# Redesigning a nanobody against a Hyphomicrobiales toxin

Our target was a toxin from Hyphomicrobiales, possibly a single domain of it: MALRLTRQAEQDLDDIYVDSAGQFGLRQAAHYGDSLDACLNLLATHPFMARERTELTGSVRVHAHGSHLVVYEIERGDVVVLRVLHQRCDWEGMI

The starting nanobody, numbered sequentially rather than by an antibody scheme, was: DVQLVESGGGLVQPGGSLRLSCAASESISGIPRVAWYRQGPGEQRELVAVILISHPALYADSVKGRFTISRDNAKNMVYLLMSNLRPEDTAVYYCNRNIGPPWGQGTQVTVSS

Folding the sequences together gives this model.
């Protein structure tokens, strides 16, 4: 089972890193970025750990990490990360 | 699963330049971030530069304007071009896709007159 990122998820991760660096400094941004990467790898090994959210558009799953939500789906046995969004934004409207 | 190997260090005079290389064992086109770190004698490892997917690279304040990180996906290489080197840049330099272990052996840069 492979881990894939949509282009929007890649931009979300870059935005998080840049925002963290500006707000807390580069060292903290690197720490949080590493923890997010570890979280994505964990999801790749345990794709069903978050329940399917049938009340949302499509068959997405949502996993919280720190102040962010990893929105993903399982496609042909692969974990596809769709978005990585801040918990306090209108993330349901952005899916 | 991706192995990263540093090279290109050496002895250089203050004001000189070096280009460090980070060779990947697999394609780096799918790796969202690669960073250079350094560790001076008796110091903690510090992040120096990070290359991102779409945004401009980020740099530690101590190296802004002097160091440039770049990647060559065709060659599976990440580079750190260091210019106007100072004695305080003396350190072992590491490249890594993650902050934590495992770290490579690094490449020594010594800036001395």

Every structure and binding effect that follows was predicted by computation, and none was measured.

## Round 1

We began with two replacements in the binder, leucine 58 to phenylalanine and isoleucine 99 to histidine, and the pair ranked worse than the start. In CDR2, Leu58 had rested against the target's Tyr17, Val18 and Leu26; phenylalanine added Ala21. In CDR3, His99 kept a backbone hydrogen bond to target Asp34 but shifted its packing from Ala30 and Asp34 to Ala30 and His31. The contacts offered no clear explanation, and the starting design remained the incumbent.

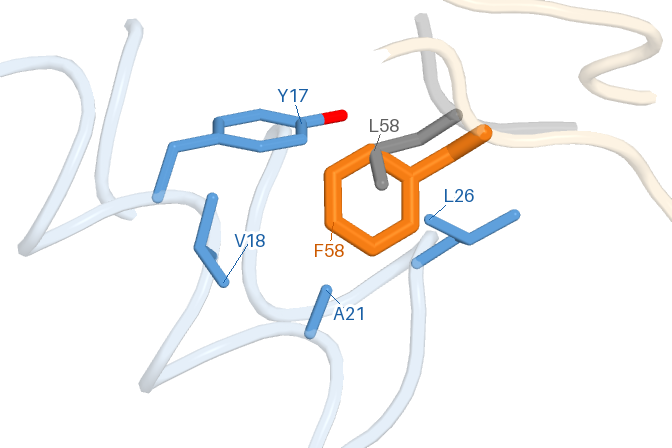
Leucine 58 to phenylalanine, with the old side chain gray, the new one orange, and target Tyr17, Val18, Ala21 and Leu26 blue. These views use one predicted model apiece and draw its polar contacts as dashes; only those that persist from model to model count as bonds in the text.

## Round 2

Leucine 58 to alanine, with arginine 97 to isoleucine, ranked far worse. The variant could not be placed reliably on the toxin, so we had only the old contacts to reason from. Alanine probably left leucine's hydrophobic patch uncovered, although the change in CDR3 also removed a positive charge that had grazed target Asp37.

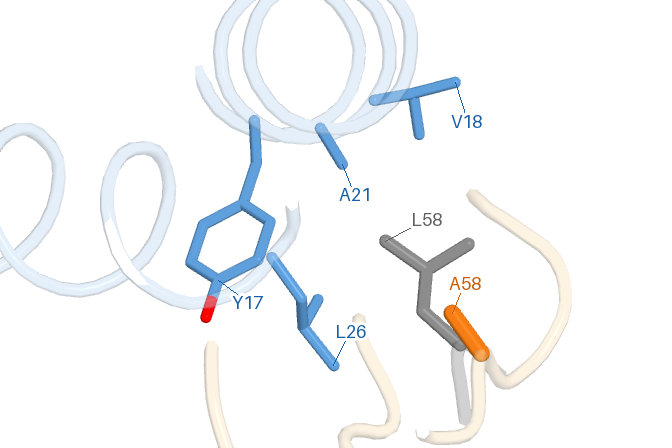
Leucine 58 to alanine, laid onto the incumbent's pose beside target Tyr17, Val18, Ala21 and Leu26.

## Round 3

Next came histidine 55 to glutamine and leucine 58 to tyrosine, giving what was expected to be a far weaker binder. His55, in CDR2, had lain against target Asp14, Asp15 and Val18 and hydrogen-bonded to Asp15. No dependable complex emerged. Glutamine may have disturbed those contacts, or tyrosine may have been too bulky for leucine's place.

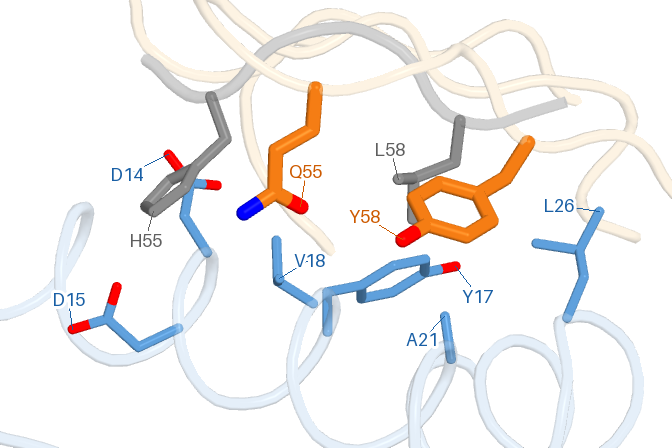
Leucine 58 to tyrosine and histidine 55 to glutamine, with target Asp14, Asp15, Tyr17, Val18 and Leu26.

## Round 4

With serine 54 to glycine and asparagine 98 to glutamine, the design ranked far worse. Ser54 had hydrogen-bonded to target Asp14 through both backbone and side chain, while Asn98 only brushed target Asp34 and Asp37. Glycine might have loosened CDR2, but the new binding geometry was too uncertain to say.

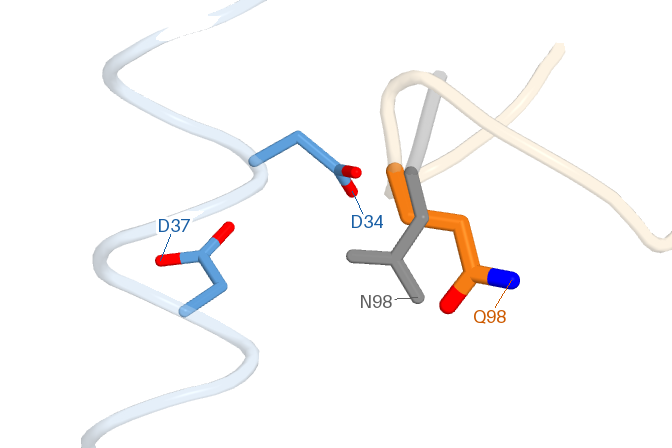
Asparagine 98 to glutamine, overlaid on the incumbent's pose near target Asp34 and Asp37.

## Round 5

Leucine 52 to asparagine and leucine 58 to valine also ranked far worse. Both CDR2 leucines had leaned on target Tyr17, whose ring offered a broad surface for nonpolar side chains. Making one polar and the other shorter plausibly eroded that packing, though there was no trustworthy pose to check.

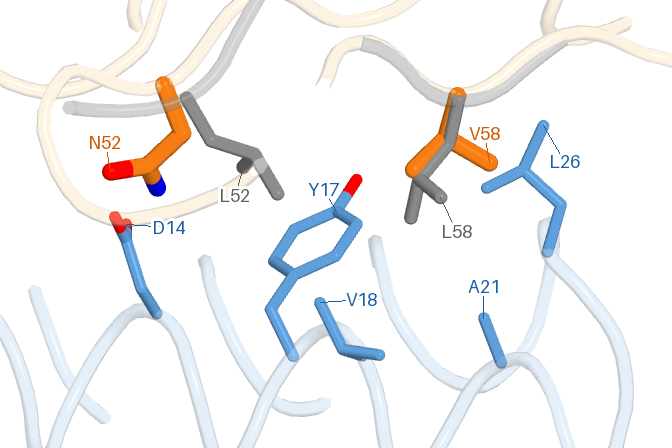
Leucine 58 to valine and leucine 52 to asparagine, set on the incumbent's pose with target Asp14, Tyr17, Val18 and Leu26.

## Round 6

A far weaker binder was predicted from arginine 33 to tyrosine plus histidine 55 to phenylalanine. Arg33, in CDR1, had touched target Tyr17 and formed a salt bridge with Asp37. Tyrosine could not supply that charge, nor phenylalanine the hydrogen bond to target Asp15. Either loss could have mattered, and the model found no convincing arrangement.

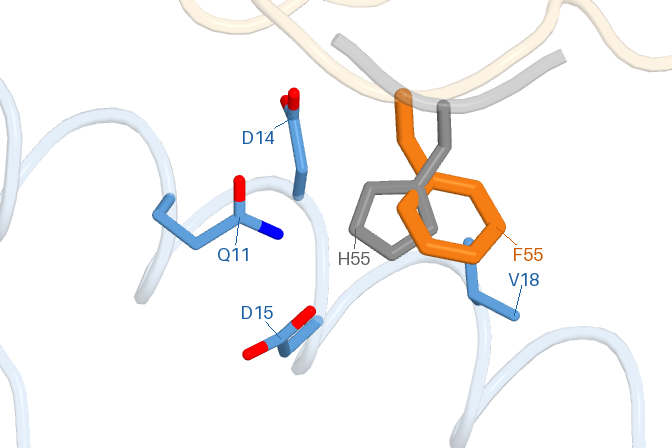
Histidine 55 to phenylalanine, alongside target Gln11, Asp14, Asp15 and Val18.

## Round 7

Arginine 33 to lysine, with isoleucine 99 to alanine, ranked better. Notice how the charges changed partners. Lys33 stayed against target Tyr17, added Gly33, and made its salt bridge with Asp34 instead of Asp37. The binder's Arg97 then paired with target Asp37.

Ala99 gave up packing against target Asp34 but kept the backbone hydrogen bond and the contact with Ala30, while binder Pro32 met target Leu13. Giving both aspartates a positive partner may have been the benefit, though neither replacement was tested alone. This design became the incumbent.

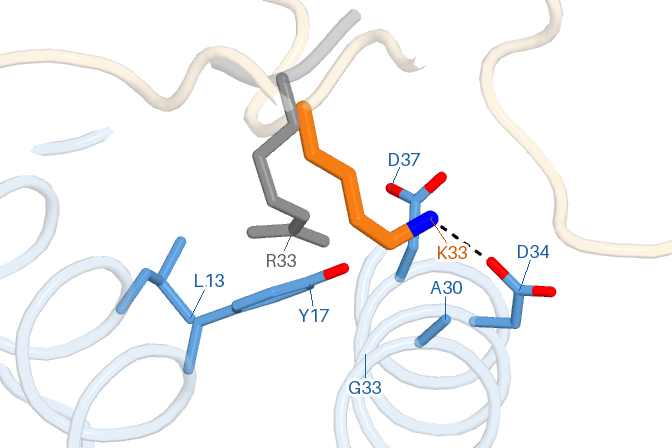
Arginine 33 to lysine, among target Leu13, Tyr17, Gly33, Asp34 and Asp37.

## Round 8

Serine 54 to isoleucine and alanine 99 to proline ranked far worse than the new incumbent. Ile54 lost serine's side-chain hydrogen bond to target Asp14, kept the backbone one, and reached Arg7, Glu10 and Gln11. Pro99 sat against target Ala30 and Asp34, but the backbone bond to Asp34 was gone. Proline's lack of an amide hydrogen made it a reasonable suspect, without clearing isoleucine.

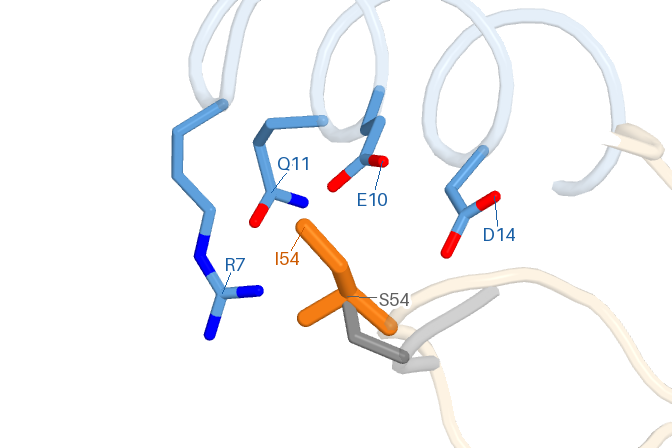
Serine 54 to isoleucine, facing target Arg7, Glu10, Gln11 and Asp14.

## Round 9

After tyrosine 59 to leucine and glycine 100 to glutamate, the nanobody was expected to be a far weaker binder. Position 59, in CDR2, skimmed target Leu26 before and after. Gly100, in CDR3, had just reached target Asp34, whereas glutamate found no lasting contact. Such marginal contacts explained little, though an acid near Asp34 might have been repelled.

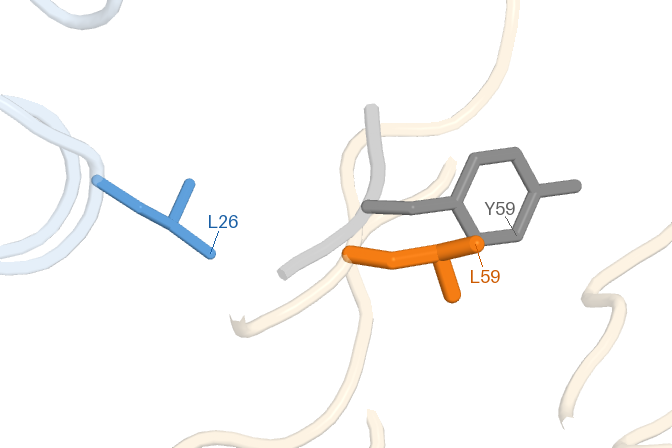
Tyrosine 59 to leucine, near target Leu26.

## Round 10

Histidine 55 to tyrosine came with leucine 58 to aspartate, and the result ranked far worse. In this incumbent, His55 had contacted target Asp14 and Val18, with a backbone hydrogen bond to Asp14. The variant's placement was unresolved, but burying a carboxylate against target Tyr17, Val18 and Leu26 would probably have been costly.

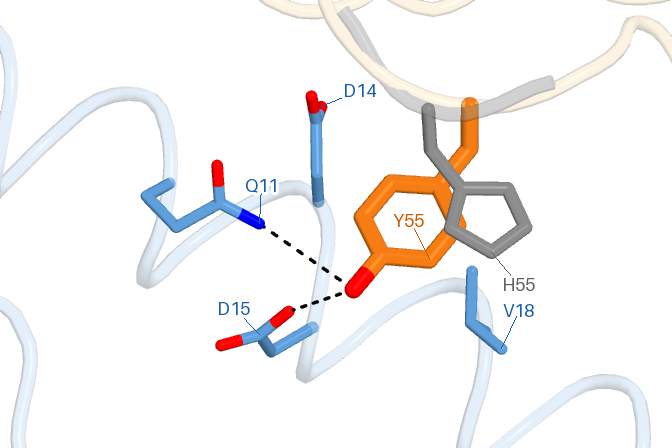
Histidine 55 to tyrosine, with target Gln11, Asp14, Asp15 and Val18.

## Round 11

Valine 50 to isoleucine and alanine 99 to phenylalanine ranked worse. Position 50, in CDR2, still met target Tyr17. Phe99, however, left target Ala30 and the Asp34 backbone bond for Leu3, Asp37, Leu40 and Asn41.

The rearrangement spread. Binder Lys33 switched its salt bridge from target Asp34 to Asp37, and binder Pro32 lost target Leu13, while binder Leu47 and Ile53 gained packing. The new contacts apparently did not repay what was displaced.

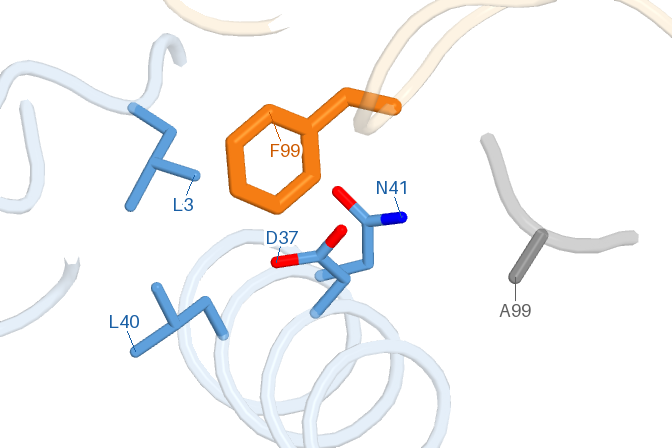
Alanine 99 to phenylalanine, with the old binder laid onto the new pose beside target Leu3, Asp37, Leu40 and Asn41.

## Round 12

What about leucine 52 to arginine with asparagine 98 to lysine? That combination ranked far worse. Leu52 had nestled against target Asp14 and Tyr17, and Asn98 against target Asp34. Positive charges might have seemed natural beside those acids, yet no credible complex formed. Perhaps the longer side chains did not fit.

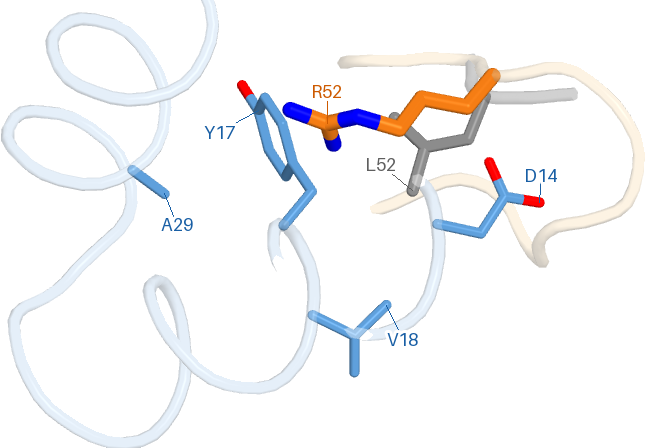
Leucine 52 to arginine, superimposed on the incumbent's pose with target Asp14, Tyr17, Val18 and Ala29.

## Round 13

The prediction for histidine 55 to lysine and leucine 58 to methionine was a far weaker binder. Lys55 gained a salt bridge to target Asp15 but lost the backbone hydrogen bond to Asp14. Met58 traded target Val18 for Ala21. Elsewhere, target Asp37 paired with binder Lys33 in place of Arg97. New salt bridges were evidently no guarantee, possibly because established interactions were lost alongside them.

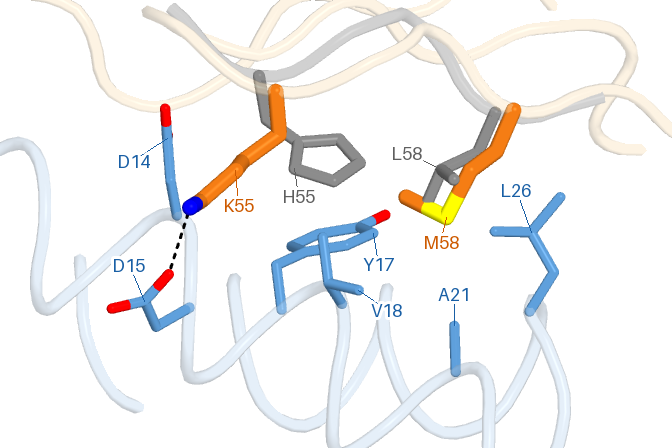
Histidine 55 to lysine and leucine 58 to methionine, against target Asp14, Asp15, Tyr17, Val18, Ala21 and Leu26.

## Round 14

Leucine 52 to histidine, paired with arginine 97 to histidine, ranked far worse. With no reliable structure, we could only infer why. A largely neutral histidine was unlikely to sustain arginine's salt bridge with target Asp37, and a polar ring at 52 may have suited target Tyr17 less well than leucine had.

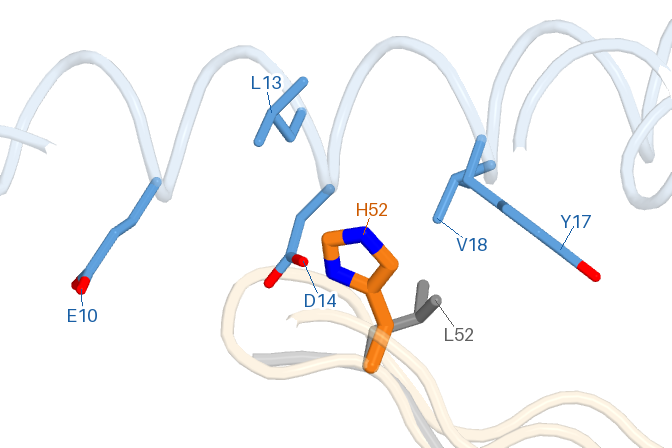
Leucine 52 to histidine, placed on the incumbent's pose near target Leu13, Asp14, Tyr17 and Val18.

## Round 15

Proline 32 to leucine and asparagine 98 to serine gave what was expected to be a stronger binder. In CDR1, Pro32 had touched target Leu13; leucine lay against Asp37. Ser98 only grazed target Asp34, where asparagine had packed, and binder His55 lost target Val18. The contacts did not readily explain the gain, although leucine's reach or serine's smaller size may have eased the fit. Both replacements were carried forward.

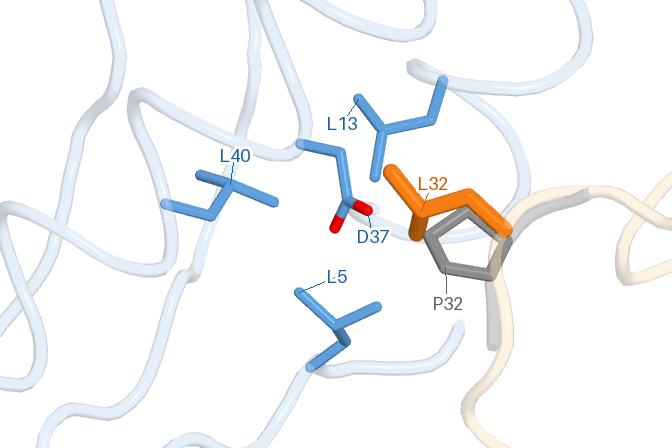
Proline 32 to leucine, with target Leu5, Leu13, Asp37 and Leu40.

## Round 16

Leucine 58 to phenylalanine returned, this time alone, and ranked far worse. The incumbent's leucine contacted target Tyr17 and Leu26, and the ring added Val18 and Ala21. So here we could assign the loss to a single replacement, one that touched more of the target. Shape seemed to matter more at this patch than hydrophobic bulk.

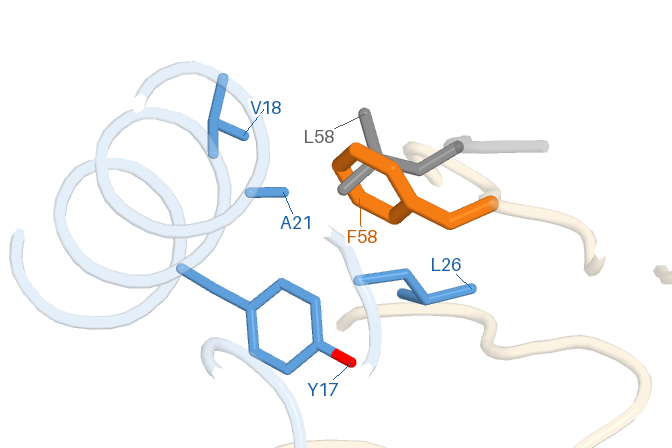
Leucine 58 to phenylalanine, beside target Tyr17, Val18, Ala21 and Leu26.

## Round 17

Together, leucine 52 to alanine and serine 54 to arginine ranked far worse. Ala52 retained target Tyr17 but no longer reached Asp14. Arg54 kept the backbone bond to target Asp14 and formed a salt bridge with Glu10, but also approached the positively charged Arg7. Repulsion, thinner packing, or both may have outweighed the bridge.

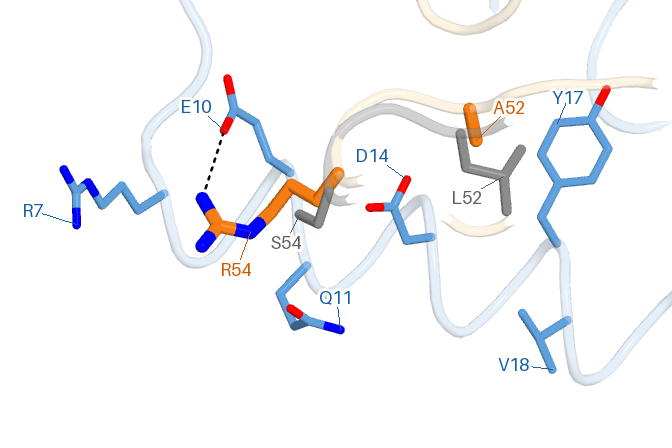
Serine 54 to arginine and leucine 52 to alanine, among target Arg7, Glu10, Asp14 and Tyr17.

## Round 18

Serine 54 to leucine, on its own, ranked better. Leucine surrendered the side-chain hydrogen bond to target Asp14, preserved the backbone one, and spread across Glu10, Gln11 and Asp14. Binder Ile53 also gained packing against target Asp14, while binder Lys33 lost target Gly33.

Remember that even polar side chains have nonpolar carbon stems. Covering those along this helix was apparently worth more than serine's hydroxyl. Leu54 joined the incumbent.

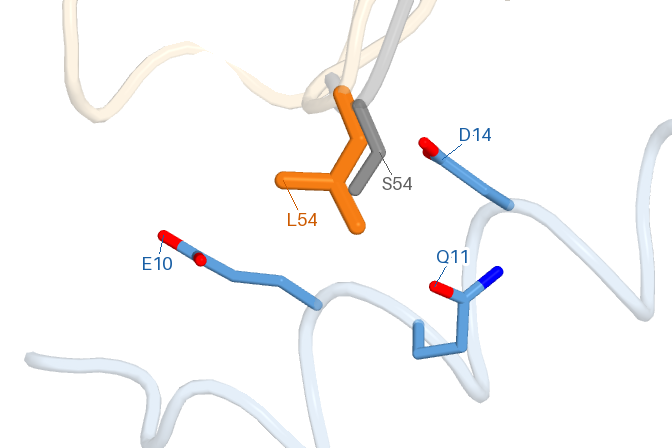
Serine 54 to leucine, facing target Glu10, Gln11 and Asp14.

## Round 19

With leucine 54 to glutamine and leucine 58 to tryptophan, a weaker binder was expected. Gln54 hydrogen-bonded to target Glu10 and kept the backbone bond to Asp14, but its packing shrank to Glu10. Trp58 exchanged target Tyr17 for Val18. Binder Leu32 and Lys33 picked up target Leu36 and Ala30, respectively, seemingly too little to compensate. The incumbent stood.

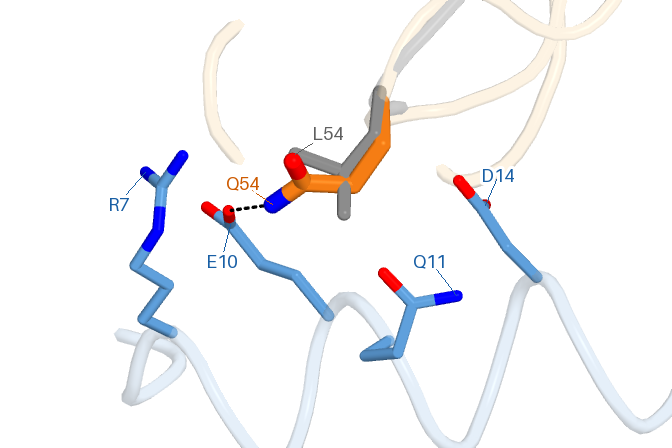
Leucine 54 to glutamine, with target Arg7, Glu10, Gln11 and Asp14.

## The resulting design and its lessons

The best design overall came from round 18: DVQLVESGGGLVQPGGSLRLSCAASESISGILKVAWYRQGPGEQRELVAVILILHPALYADSVKGRFTISRDNAKNMVYLLMSNLRPEDTAVYYCNRSAGPPWGQGTQVTVSS

It carried proline 32 to leucine, arginine 33 to lysine, serine 54 to leucine, asparagine 98 to serine and isoleucine 99 to alanine. It ranked far better than the start, and its interface was predicted with confidence.

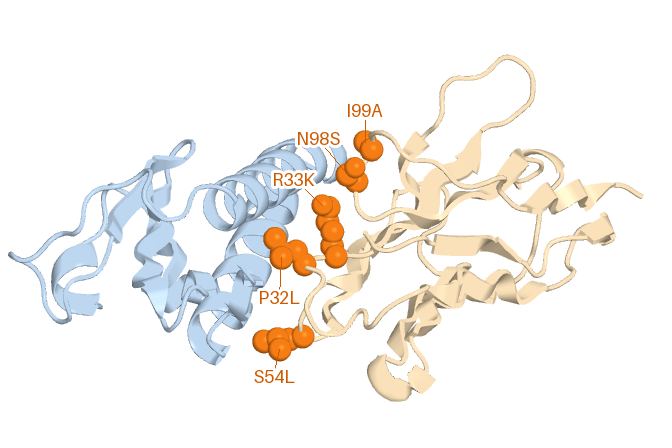
The whole final complex, with the target pale blue, the binder pale orange, and side chains differing from the start as orange spheres.

So what did the predictions favor on this helical surface? First, they favored aliphatic packing. Binder Val50, Leu52 and Leu58 gathered around target Tyr17, with Leu58 and framework Leu47 covering target Leu26. Binder Ile53 and Leu54 lay along the target's Glu10 to Asp14 stretch, and binder Leu32 finally reached target Leu13, Asp37 and Leu40. Only Leu54's benefit was shown in isolation.

Second, they favored well-placed polar partners: binder Lys33 for target Asp34, binder Arg97 for target Asp37, and backbone hydrogen bonds from binder positions 53 and 54 to target Asp14 and from a small residue at 99 to target Asp34.

As for what to avoid in the binder, the clearest case was phenylalanine at 58, and every design that gave up leucine at 52 or 58 ranked worse. Paired replacements also cautioned, less firmly, against proline or aromatic rings at 99, glycine or arginine at 54, removing the charge at 33 or 97, and adding a positive charge merely because a target acid lay nearby.